User: The target is YxiS from Bacillales: MDNKSVEELIIKKYQDGEKTMIRLFVEWCRNHQLDPHMVYHLAYPEQEKNSILIEILEEIDQQDPLKIPDHTLLEVLQYFGNDELAFVVVDLIEKKSRRS

The starting antibody Fv is: VH: EVQLVESGGGLVQPGGSLRLSCAASGFPFSILSMNWVRQAPGKGLEWVGEIRKILDDITTHYAESVKGRFTISRDDSKNSLYLQMNSLKTEDTAVYYCARLEIGRPRPVKPDDYRPPWGQGTTVTVSS VL: DIVMTQTPLSLSVTPGQPASISCKSSQSVVSMFGFIALNWVLQKPGQSPQRLIYEVSNRDSGVPDRFSGSGSGTDFTLKISRVEAEDVGVYYCMQLTKGTTFGQGTKLEIK

Folding the sequences together gives this model.
Amino acid sequence: MDNKSVEELIIKKYQDGEKTMIRLFVEWCRNHQLDPHMVYHLAYPEQEKNSILIEILEEIDQQDPLKIPDHTLLEVLQYFGNDELAFVVVDLIEKKSRRS
Amino acid sequence: EVQLVESGGGLVQPGGSLRLSCAASGFPFSILSMNWVRQAPGKGLEWVGEIRKILDDITTHYAESVKGRFTISRDDSKNSLYLQMNSLKTEDTAVYYCARLEIGRPRPVKPDDYRPPWGQGTTVTVSS
Amino acid sequence: DIVMTQTPLSLSVTPGQPASISCKSSQSVVSMFGFIALNWVLQKPGQSPQRLIYEVSNRDSGVPDRFSGSGSGTDFTLKISRVEAEDVGVYYCMQLTKGTTFGQGTKLEIK
Repeated sequence: MDNKSVEELIIKKYQDGEKTMIRLFVEWCRNHQLDPHMVYHLAYPEQEKNSILIEILEEIDQQDPLKIPDHTLLEVLQYFGNDELAFVVVDLIEKKSRRS
Repeated sequence: EVQLVESGGGLVQPGGSLRLSCAASGFPFSILSMNWVRQAPGKGLEWVGEIRKILDDITTHYAESVKGRFTISRDDSKNSLYLQMNSLKTEDTAVYYCARLEIGRPRPVKPDDYRPPWGQGTTVTVSS
Repeated sequence: DIVMTQTPLSLSVTPGQPASISCKSSQSVVSMFGFIALNWVLQKPGQSPQRLIYEVSNRDSGVPDRFSGSGSGTDFTLKISRVEAEDVGVYYCMQLTKGTTFGQGTKLEIK
């Protein structure tokens, strides 16, 4: 169970919904060679850097990326009401699909 | 400003049909799950169903009490959610809310007073 | 469907006294992402419901710290350490794992 096993590991590690959501977001960004701070800024241009995002990036420094399906990220963002970030992620997925 | 506004309620006879609408504003409606919740007079809250769109996947889920009679749909170009109610029964009499039902809270991206939004409700009365 | 059972269904409490509301689920309320998808909602008289507690024990911003949620497995509790007049309303537990279901509600009144 490759993808579910990765998700289960992240969930077990944090046991915190917000941290799990941000970790999934960061790994998804890494899968797509996107800077998580830049993607976050697209969604929330008037906000300071997310402190949980900074914390997660420091924890995973030099680790190999984990594979996160698009569907998994979008579902978790919806469950937490992270609407603007979910919208940016959808937009990025659709732009990539159109340019191929 | 996040806002949900229900409409389309009214009086209908048993066996009849009615269509409710929910106009959404102030958030990216097109990529979010939406819910209908109802409350019969003097009773508690009852979830009716949900609709979501994730990329091209549109899925719906319904409470057993309404499955087969009610259909949830959306028009993302109008930021609107719909509830089509068929084969109505007197026990369907209720105030119907559209709502966002969220498990957690994304911090710090929302104001301190943010709550997952609920509309004000629209009243459906099924009576002969 | 997951059945959510609240007890008591009605509470009449003297101001300043504690209140406790129990919520039991018929099966696991762990979401597809491994979080416990158990929230508490308050409906004040004449108002739409508003979320109070998310993920068992986390207060939404602006909710007084006299409110606390706890629990594990299928058994959950909402406590109010000192009831105030503004706390009147109907309290619902709700699960968000597979569809959504609400408990029957607990009406809190001032004695």

Advisor: Every structure and binding change discussed here is a computational prediction, not an observation.

User: Numbering each chain sequentially, what happens with heavy Ile54Leu, Leu55Pro, Gly104Ser and Arg107Gly?

Advisor: This variant scores far below the starting template and has no reliable pose. In the template, heavy Ile54 and Leu55 cover target Leu74, and heavy Arg107 forms a salt bridge with target Glu18. Proline may distort CDR-H2, and glycine cannot keep that bridge, but neither effect is isolated.

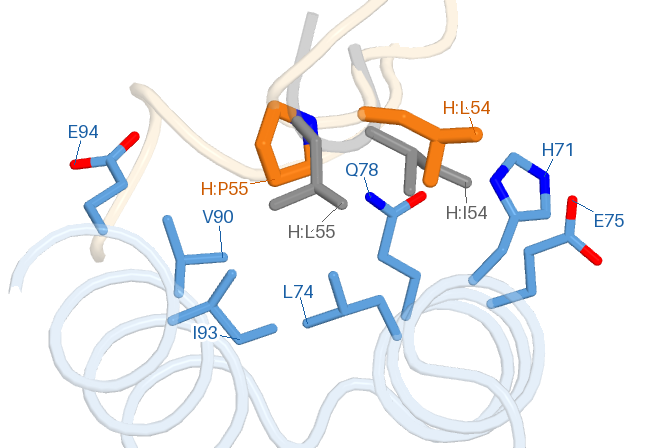
Heavy Leu55Pro and Ile54Leu are overlaid on the template pose near target Leu74 and Ile93, with old side chains gray, new ones orange and target residues blue. Throughout, dashed lines are the polar contacts of just the one model drawn; the text counts only contacts that most of the models share.

User: What about heavy Phe27Leu, Leu32Tyr and Leu55Lys?

Advisor: Predicted binding is far weaker. No dependable complex emerges, but one plausible cost is placing a charge where heavy Leu55 meets the hydrophobic target residues Leu74 and Ile93.

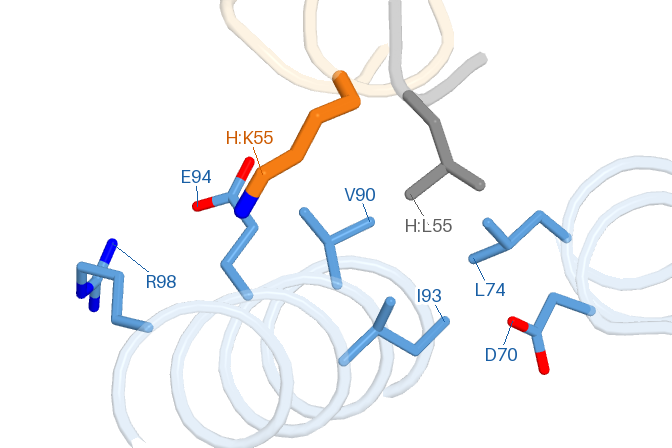
Heavy Leu55Lys is overlaid on the template pose near target Leu74, Val90 and Ile93.

User: And heavy Ile54Val, Leu55Ile and Ile103Tyr?

Advisor: The variant underperforms in silico. The shorter heavy Val54 keeps target His71 but loses Leu74 and Glu75, while heavy Ile55 retains leucine's partners. Heavy Tyr103 adds target Phe80, which apparently cannot offset the packing lost here and elsewhere.

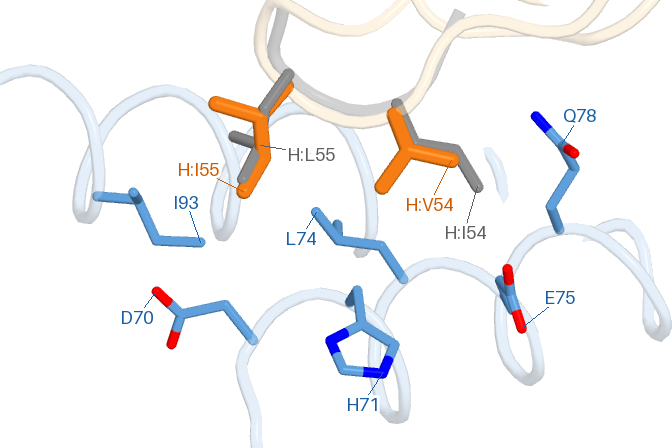
Heavy Leu55Ile and Ile54Val appear beside target His71, Leu74 and Glu75.

User: How do heavy Ile31Gly, Lys53Ser and Val109His fare with light Phe35Gln?

Advisor: They are strongly disfavored by the calculation, and the binder's placement is uncertain. In the template, heavy Ile31 rests against target Ala86, Phe87 and Val90, heavy Val109 against target Tyr40 and Tyr44, and light Phe35 against target Phe80. Replacing so much nonpolar surface probably contributes.

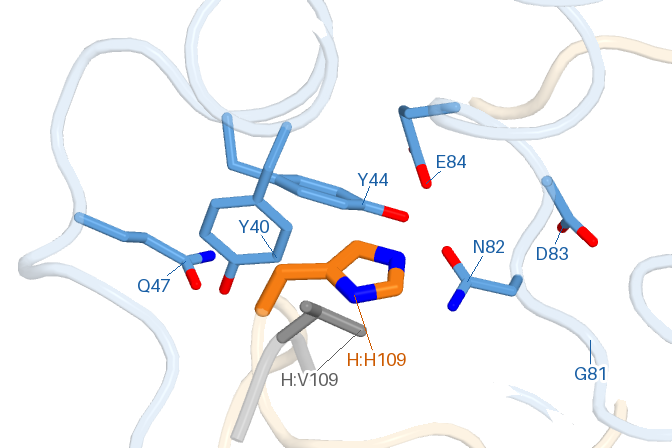
Heavy Val109His is superimposed on the template pose near target Tyr40, Tyr44 and Gln47.

User: What do heavy Pro28Lys, Glu102Leu and Arg107Leu do?

Advisor: This variant scores above the template and replaces it. Heavy Leu102 removes a negative charge near target Asp83 and gains contact with Phe80. Heavy Leu107 trades the salt bridge for packing against target Glu18, Met21 and Ile22, plus a backbone hydrogen bond to Asn82. Less repulsion and more hydrophobic burial may outweigh the loss of heavy Pro28's contacts with target Asp83 and Phe87.

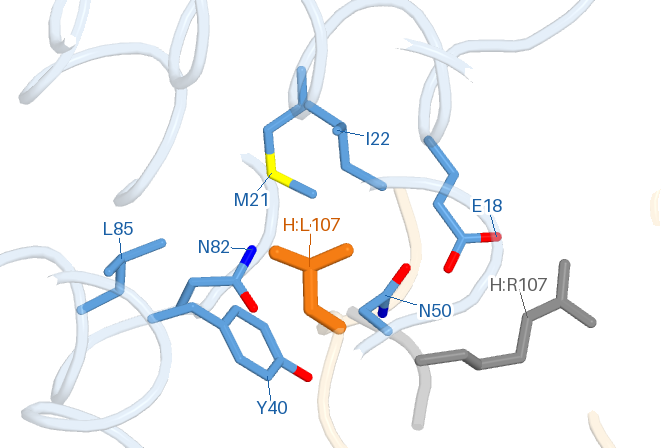
Heavy Arg107Leu is shown among target Glu18, Met21, Ile22 and Asn82.

User: From that template, what about heavy Lys53Ser, Leu55Phe, Ile103Tyr and Val109Asn?

Advisor: Predicted binding is much weaker. The pose shifts, heavy position 53 loses its backbone hydrogen bond to target Gln78, and heavy Ile54 and Phe55 both leave target Leu74. Although heavy Tyr103 and Asn109 gain contacts, CDR-H2 seems less well seated.

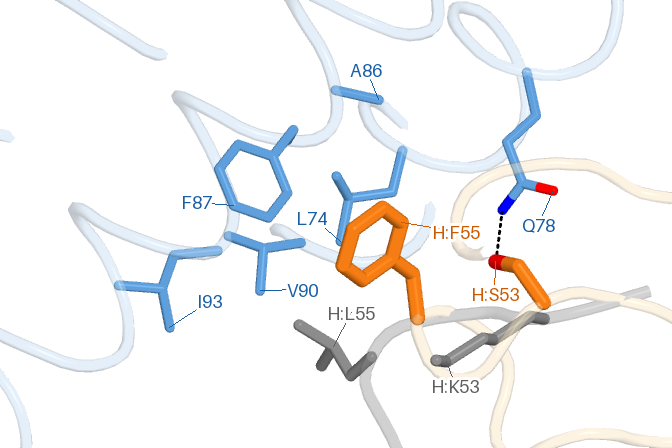
Heavy Leu55Phe and Lys53Ser appear with target Leu74, Gln78 and Val90.

User: And heavy Arg52Tyr, Ile103Met and Leu107Tyr?

Advisor: The calculation disfavors them. Heavy Tyr107 hydrogen-bonds to target Glu18 but gives up Met21, Ile22 and Asn82, possibly a poor exchange. Heavy Tyr52 swaps contact with target Tyr79 for a hydrogen bond to Glu75, while heavy Met103 preserves the backbone pairing with target Tyr79.

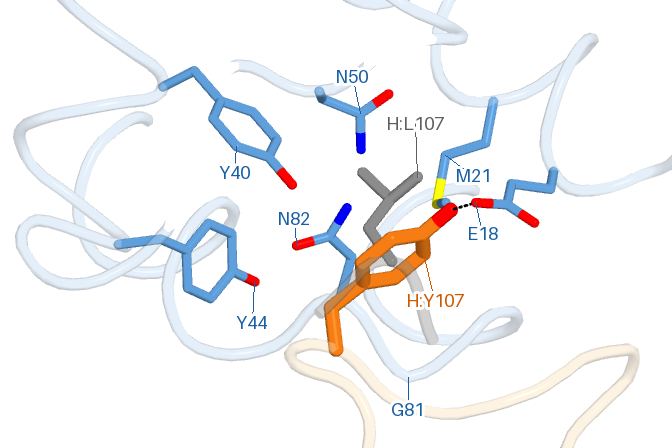
Heavy Leu107Tyr is drawn with target Glu18, Met21 and Asn82.

User: What follows from heavy Ser33Gly, Arg52Ser, Leu107Phe and Pro111Glu?

Advisor: The variant scores about level, so the template stays. Heavy Phe107 keeps leucine's partners and also reaches target Tyr40, Asn50 and Ile52, whereas heavy Ser52 loses arginine's packing against target Gln78 and Tyr79. Gains and losses may cancel.

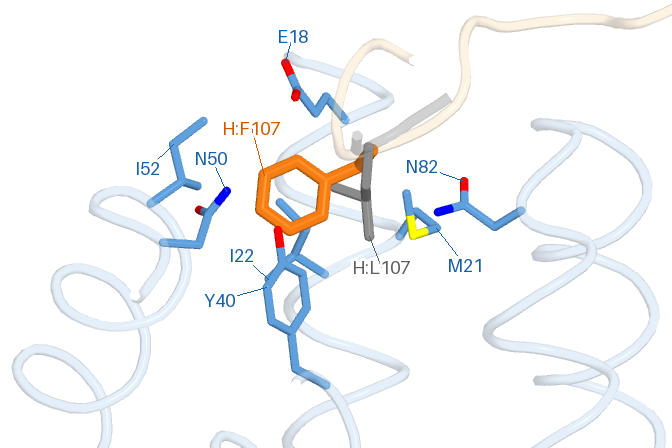
Heavy Leu107Phe is shown among target Met21, Ile22, Tyr40 and Ile52.

User: How about heavy Leu32Tyr, Leu102Val and Pro106Met with light Phe33Leu?

Advisor: This combination scores below the template. Light Leu33 keeps target Val76 but misses Leu24, heavy Tyr32 loses target Gln78 and Phe87, and heavy Val102 moves from target Phe80 and Gly81 to Tyr79. The pose shifts and heavy Leu107 leaves its hydrophobic patch, so the cost may be widely spread.

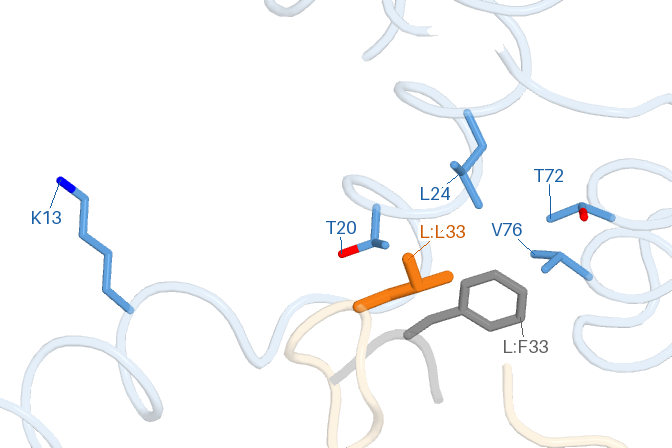
Light Phe33Leu appears beside target Leu24 and Val76.

User: And heavy Leu32Trp, Leu55Lys and Leu102Asp?

Advisor: They underperform by a wide margin in silico, leaving no trustworthy pose. Lysine again replaces a leucine that covers target Leu74, and aspartate may restore repulsion near target Asp83. The bulky tryptophan's share is unknown.

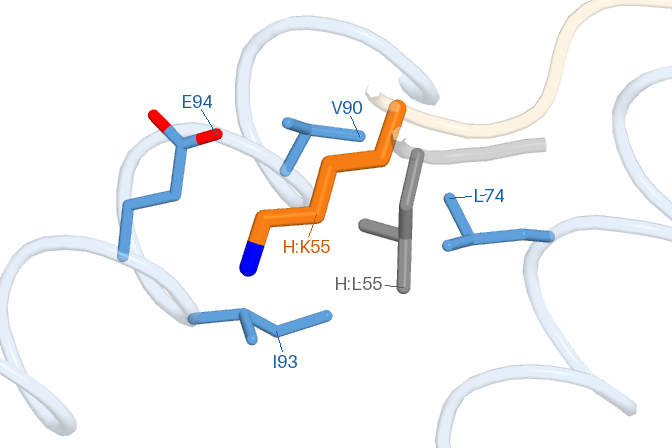
Heavy Leu55Lys is laid onto the template pose beside target Leu74, Val90 and Ile93.

User: What about heavy Leu102Trp with light Phe35Leu?

Advisor: Predicted binding is essentially unchanged, and the template is kept. Heavy Trp102 touches target Phe80 and Gly81 as leucine does, and light Leu35 retains target Phe80 while adding Gly17. Both sites seem to tolerate another hydrophobic shape.

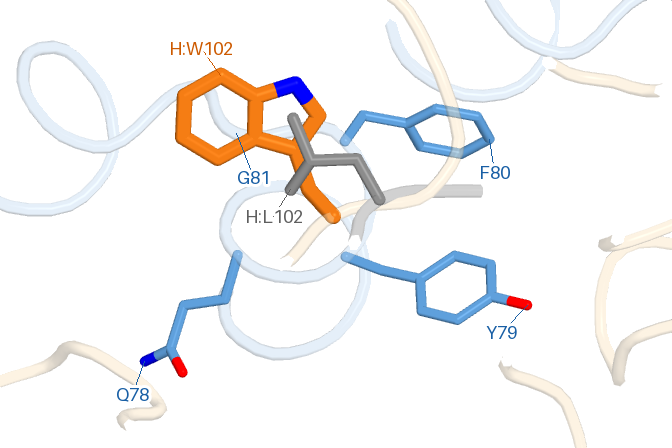
Heavy Leu102Trp is drawn with target Tyr79, Phe80 and Gly81.

User: How do heavy Leu107Tyr and Val109Lys compare?

Advisor: They roughly tie with the template and are not carried forward. Here heavy Tyr107 keeps target Met21 and Ile22, suggesting that tyrosine can fit this patch. Heavy Val109 only grazes target Gln47, so lysine's lack of a lasting contact may cost little.

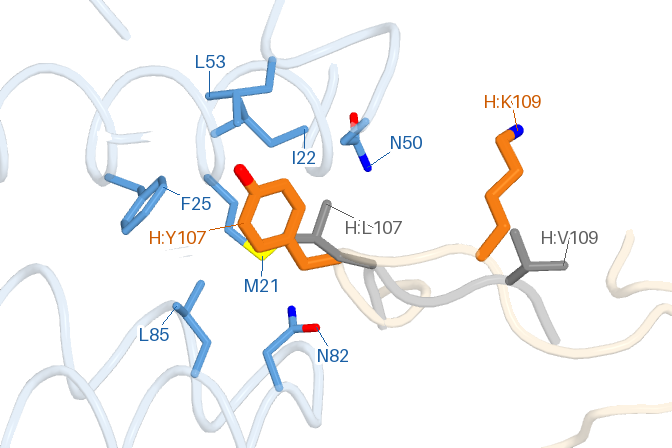
Heavy Leu107Tyr and Val109Lys are shown with target Met21, Ile22 and Asn82.

User: And heavy Ile54Arg with light Glu55Phe?

Advisor: Predicted binding is weaker. Heavy Arg54 gains a salt bridge to target Glu75 but leaves Leu74. Light Phe55 replaces a hydrogen bond to the backbone of target Gly17 with packing against Gly17 and Phe80. Either exchange could be responsible.

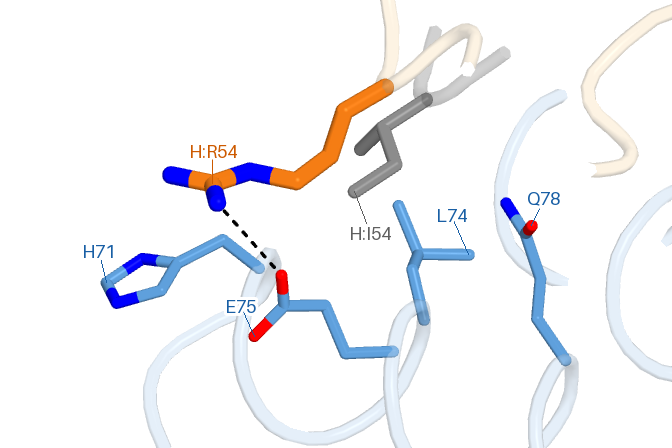
Heavy Ile54Arg appears beside target His71, Leu74 and Glu75.

User: What happens with heavy Ser30Met and Leu32Ala?

Advisor: The pair outperforms the template in silico and is carried forward. Heavy Met30 touches target Phe87, as serine does. Heavy Ala32 gives up most of leucine's packing, yet heavy Lys28 now lies against target Asp83, Glu84 and Phe87. The smaller side chain may let CDR-H1 settle differently.

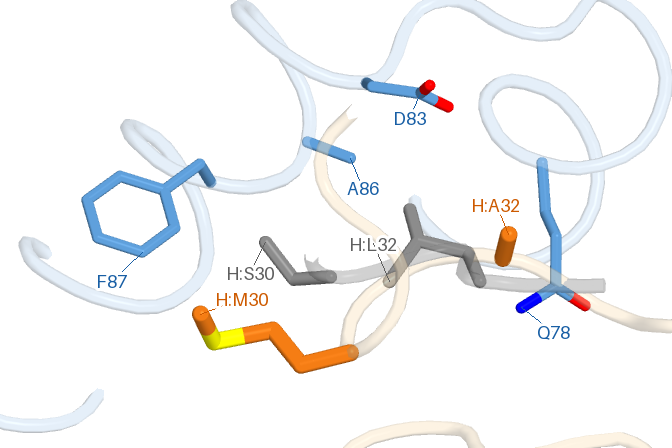
Heavy Leu32Ala and Ser30Met are drawn with target Gln78, Asp83 and Phe87.

User: What about heavy Met30Ser and Ile31Val with light Ser31Ile and Leu38Phe?

Advisor: This variant is favored by the calculation and becomes the template. Heavy Val31 keeps target Gln78 and Phe87 and adds Asp83 and Ala86. Light Ile31 meets target Tyr79, where serine has no stable partner, and light Met32 joins it. This added packing may explain the gain. Heavy Met30 appears dispensable, and contacts reveal no role for light Phe38.

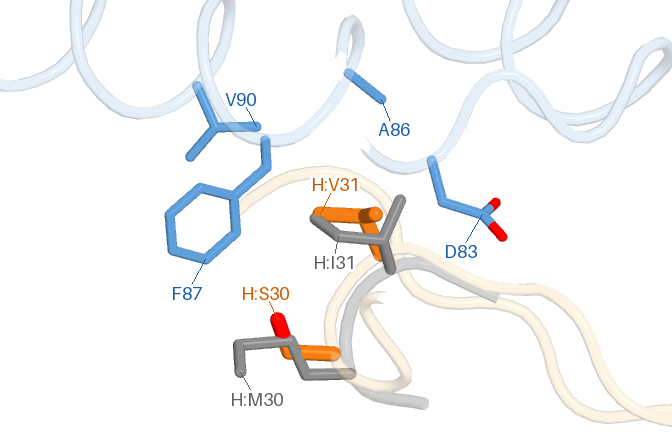
Heavy Ile31Val and Met30Ser appear with target Asp83, Ala86 and Phe87.

User: And heavy Arg100Lys with light Phe35Leu?

Advisor: The calculation shows no clear preference, so the template stands. Heavy Lys100 preserves the salt bridge to target Asp83. Light Leu35 loses target Val76 and Tyr79 but holds Gly17, Thr20 and Phe80, which may suffice.

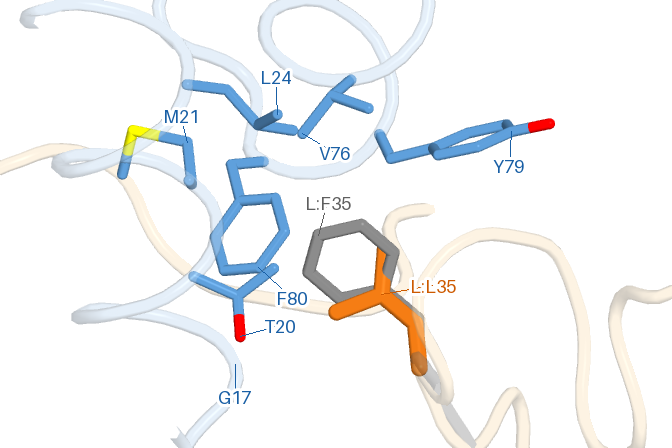
Light Phe35Leu is shown among target Gly17, Thr20, Val76 and Phe80.

User: Which design is best overall?

Advisor: The current template, whose predicted binding is far stronger than the start's, with a confidently modelled interface. It carries heavy Pro28Lys, Ile31Val, Leu32Ala, Glu102Leu and Arg107Leu, plus light Ser31Ile and Leu38Phe.

Its sequence is: VH: EVQLVESGGGLVQPGGSLRLSCAASGFKFSVASMNWVRQAPGKGLEWVGEIRKILDDITTHYAESVKGRFTISRDDSKNSLYLQMNSLKTEDTAVYYCARLLIGRPLPVKPDDYRPPWGQGTTVTVSS VL: DIVMTQTPLSLSVTPGQPASISCKSSQSVVIMFGFIAFNWVLQKPGQSPQRLIYEVSNRDSGVPDRFSGSGSGTDFTLKISRVEAEDVGVYYCMQLTKGTTFGQGTKLEIK

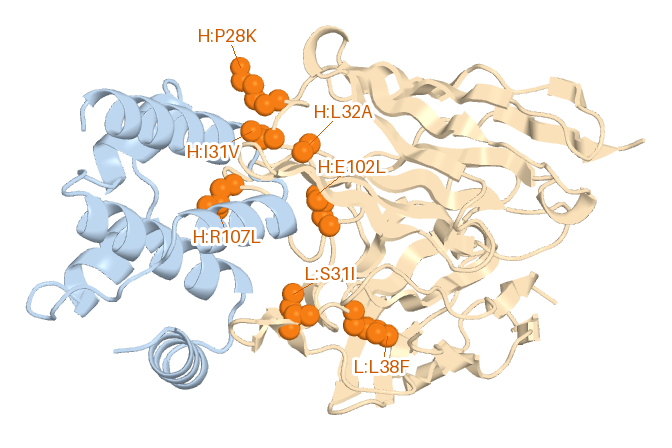
The final complex shows the target in pale blue and the binder in pale orange, with side chains that differ from the start as orange spheres.

User: What does this target want from a binder?

Advisor: The predictions favor hydrophobic packing around a few polar anchors. Heavy positions 31 and 53 make backbone hydrogen bonds to target Gln78, heavy 103 and 104 pair with the backbone of target Tyr79, and arginine or lysine at heavy 100 bridges to target Asp83.

Around these, the favored designs place aliphatic side chains at heavy 54 and 55 over target Leu74, a nonpolar residue at heavy 102, and leucine at heavy 107 against target Met21 and Ile22, where an aromatic ring can also fit. Compact residues suit heavy 31 and 32, while hydrophobic light 31, 33 and 35 together cover target Leu24, Tyr79 and Phe80.

Because the edits come in groups, single-position preferences remain inferences. The predictions argue against an acid at heavy 102, lysine or proline at heavy 55, and edits that pull heavy 54 away from target Leu74.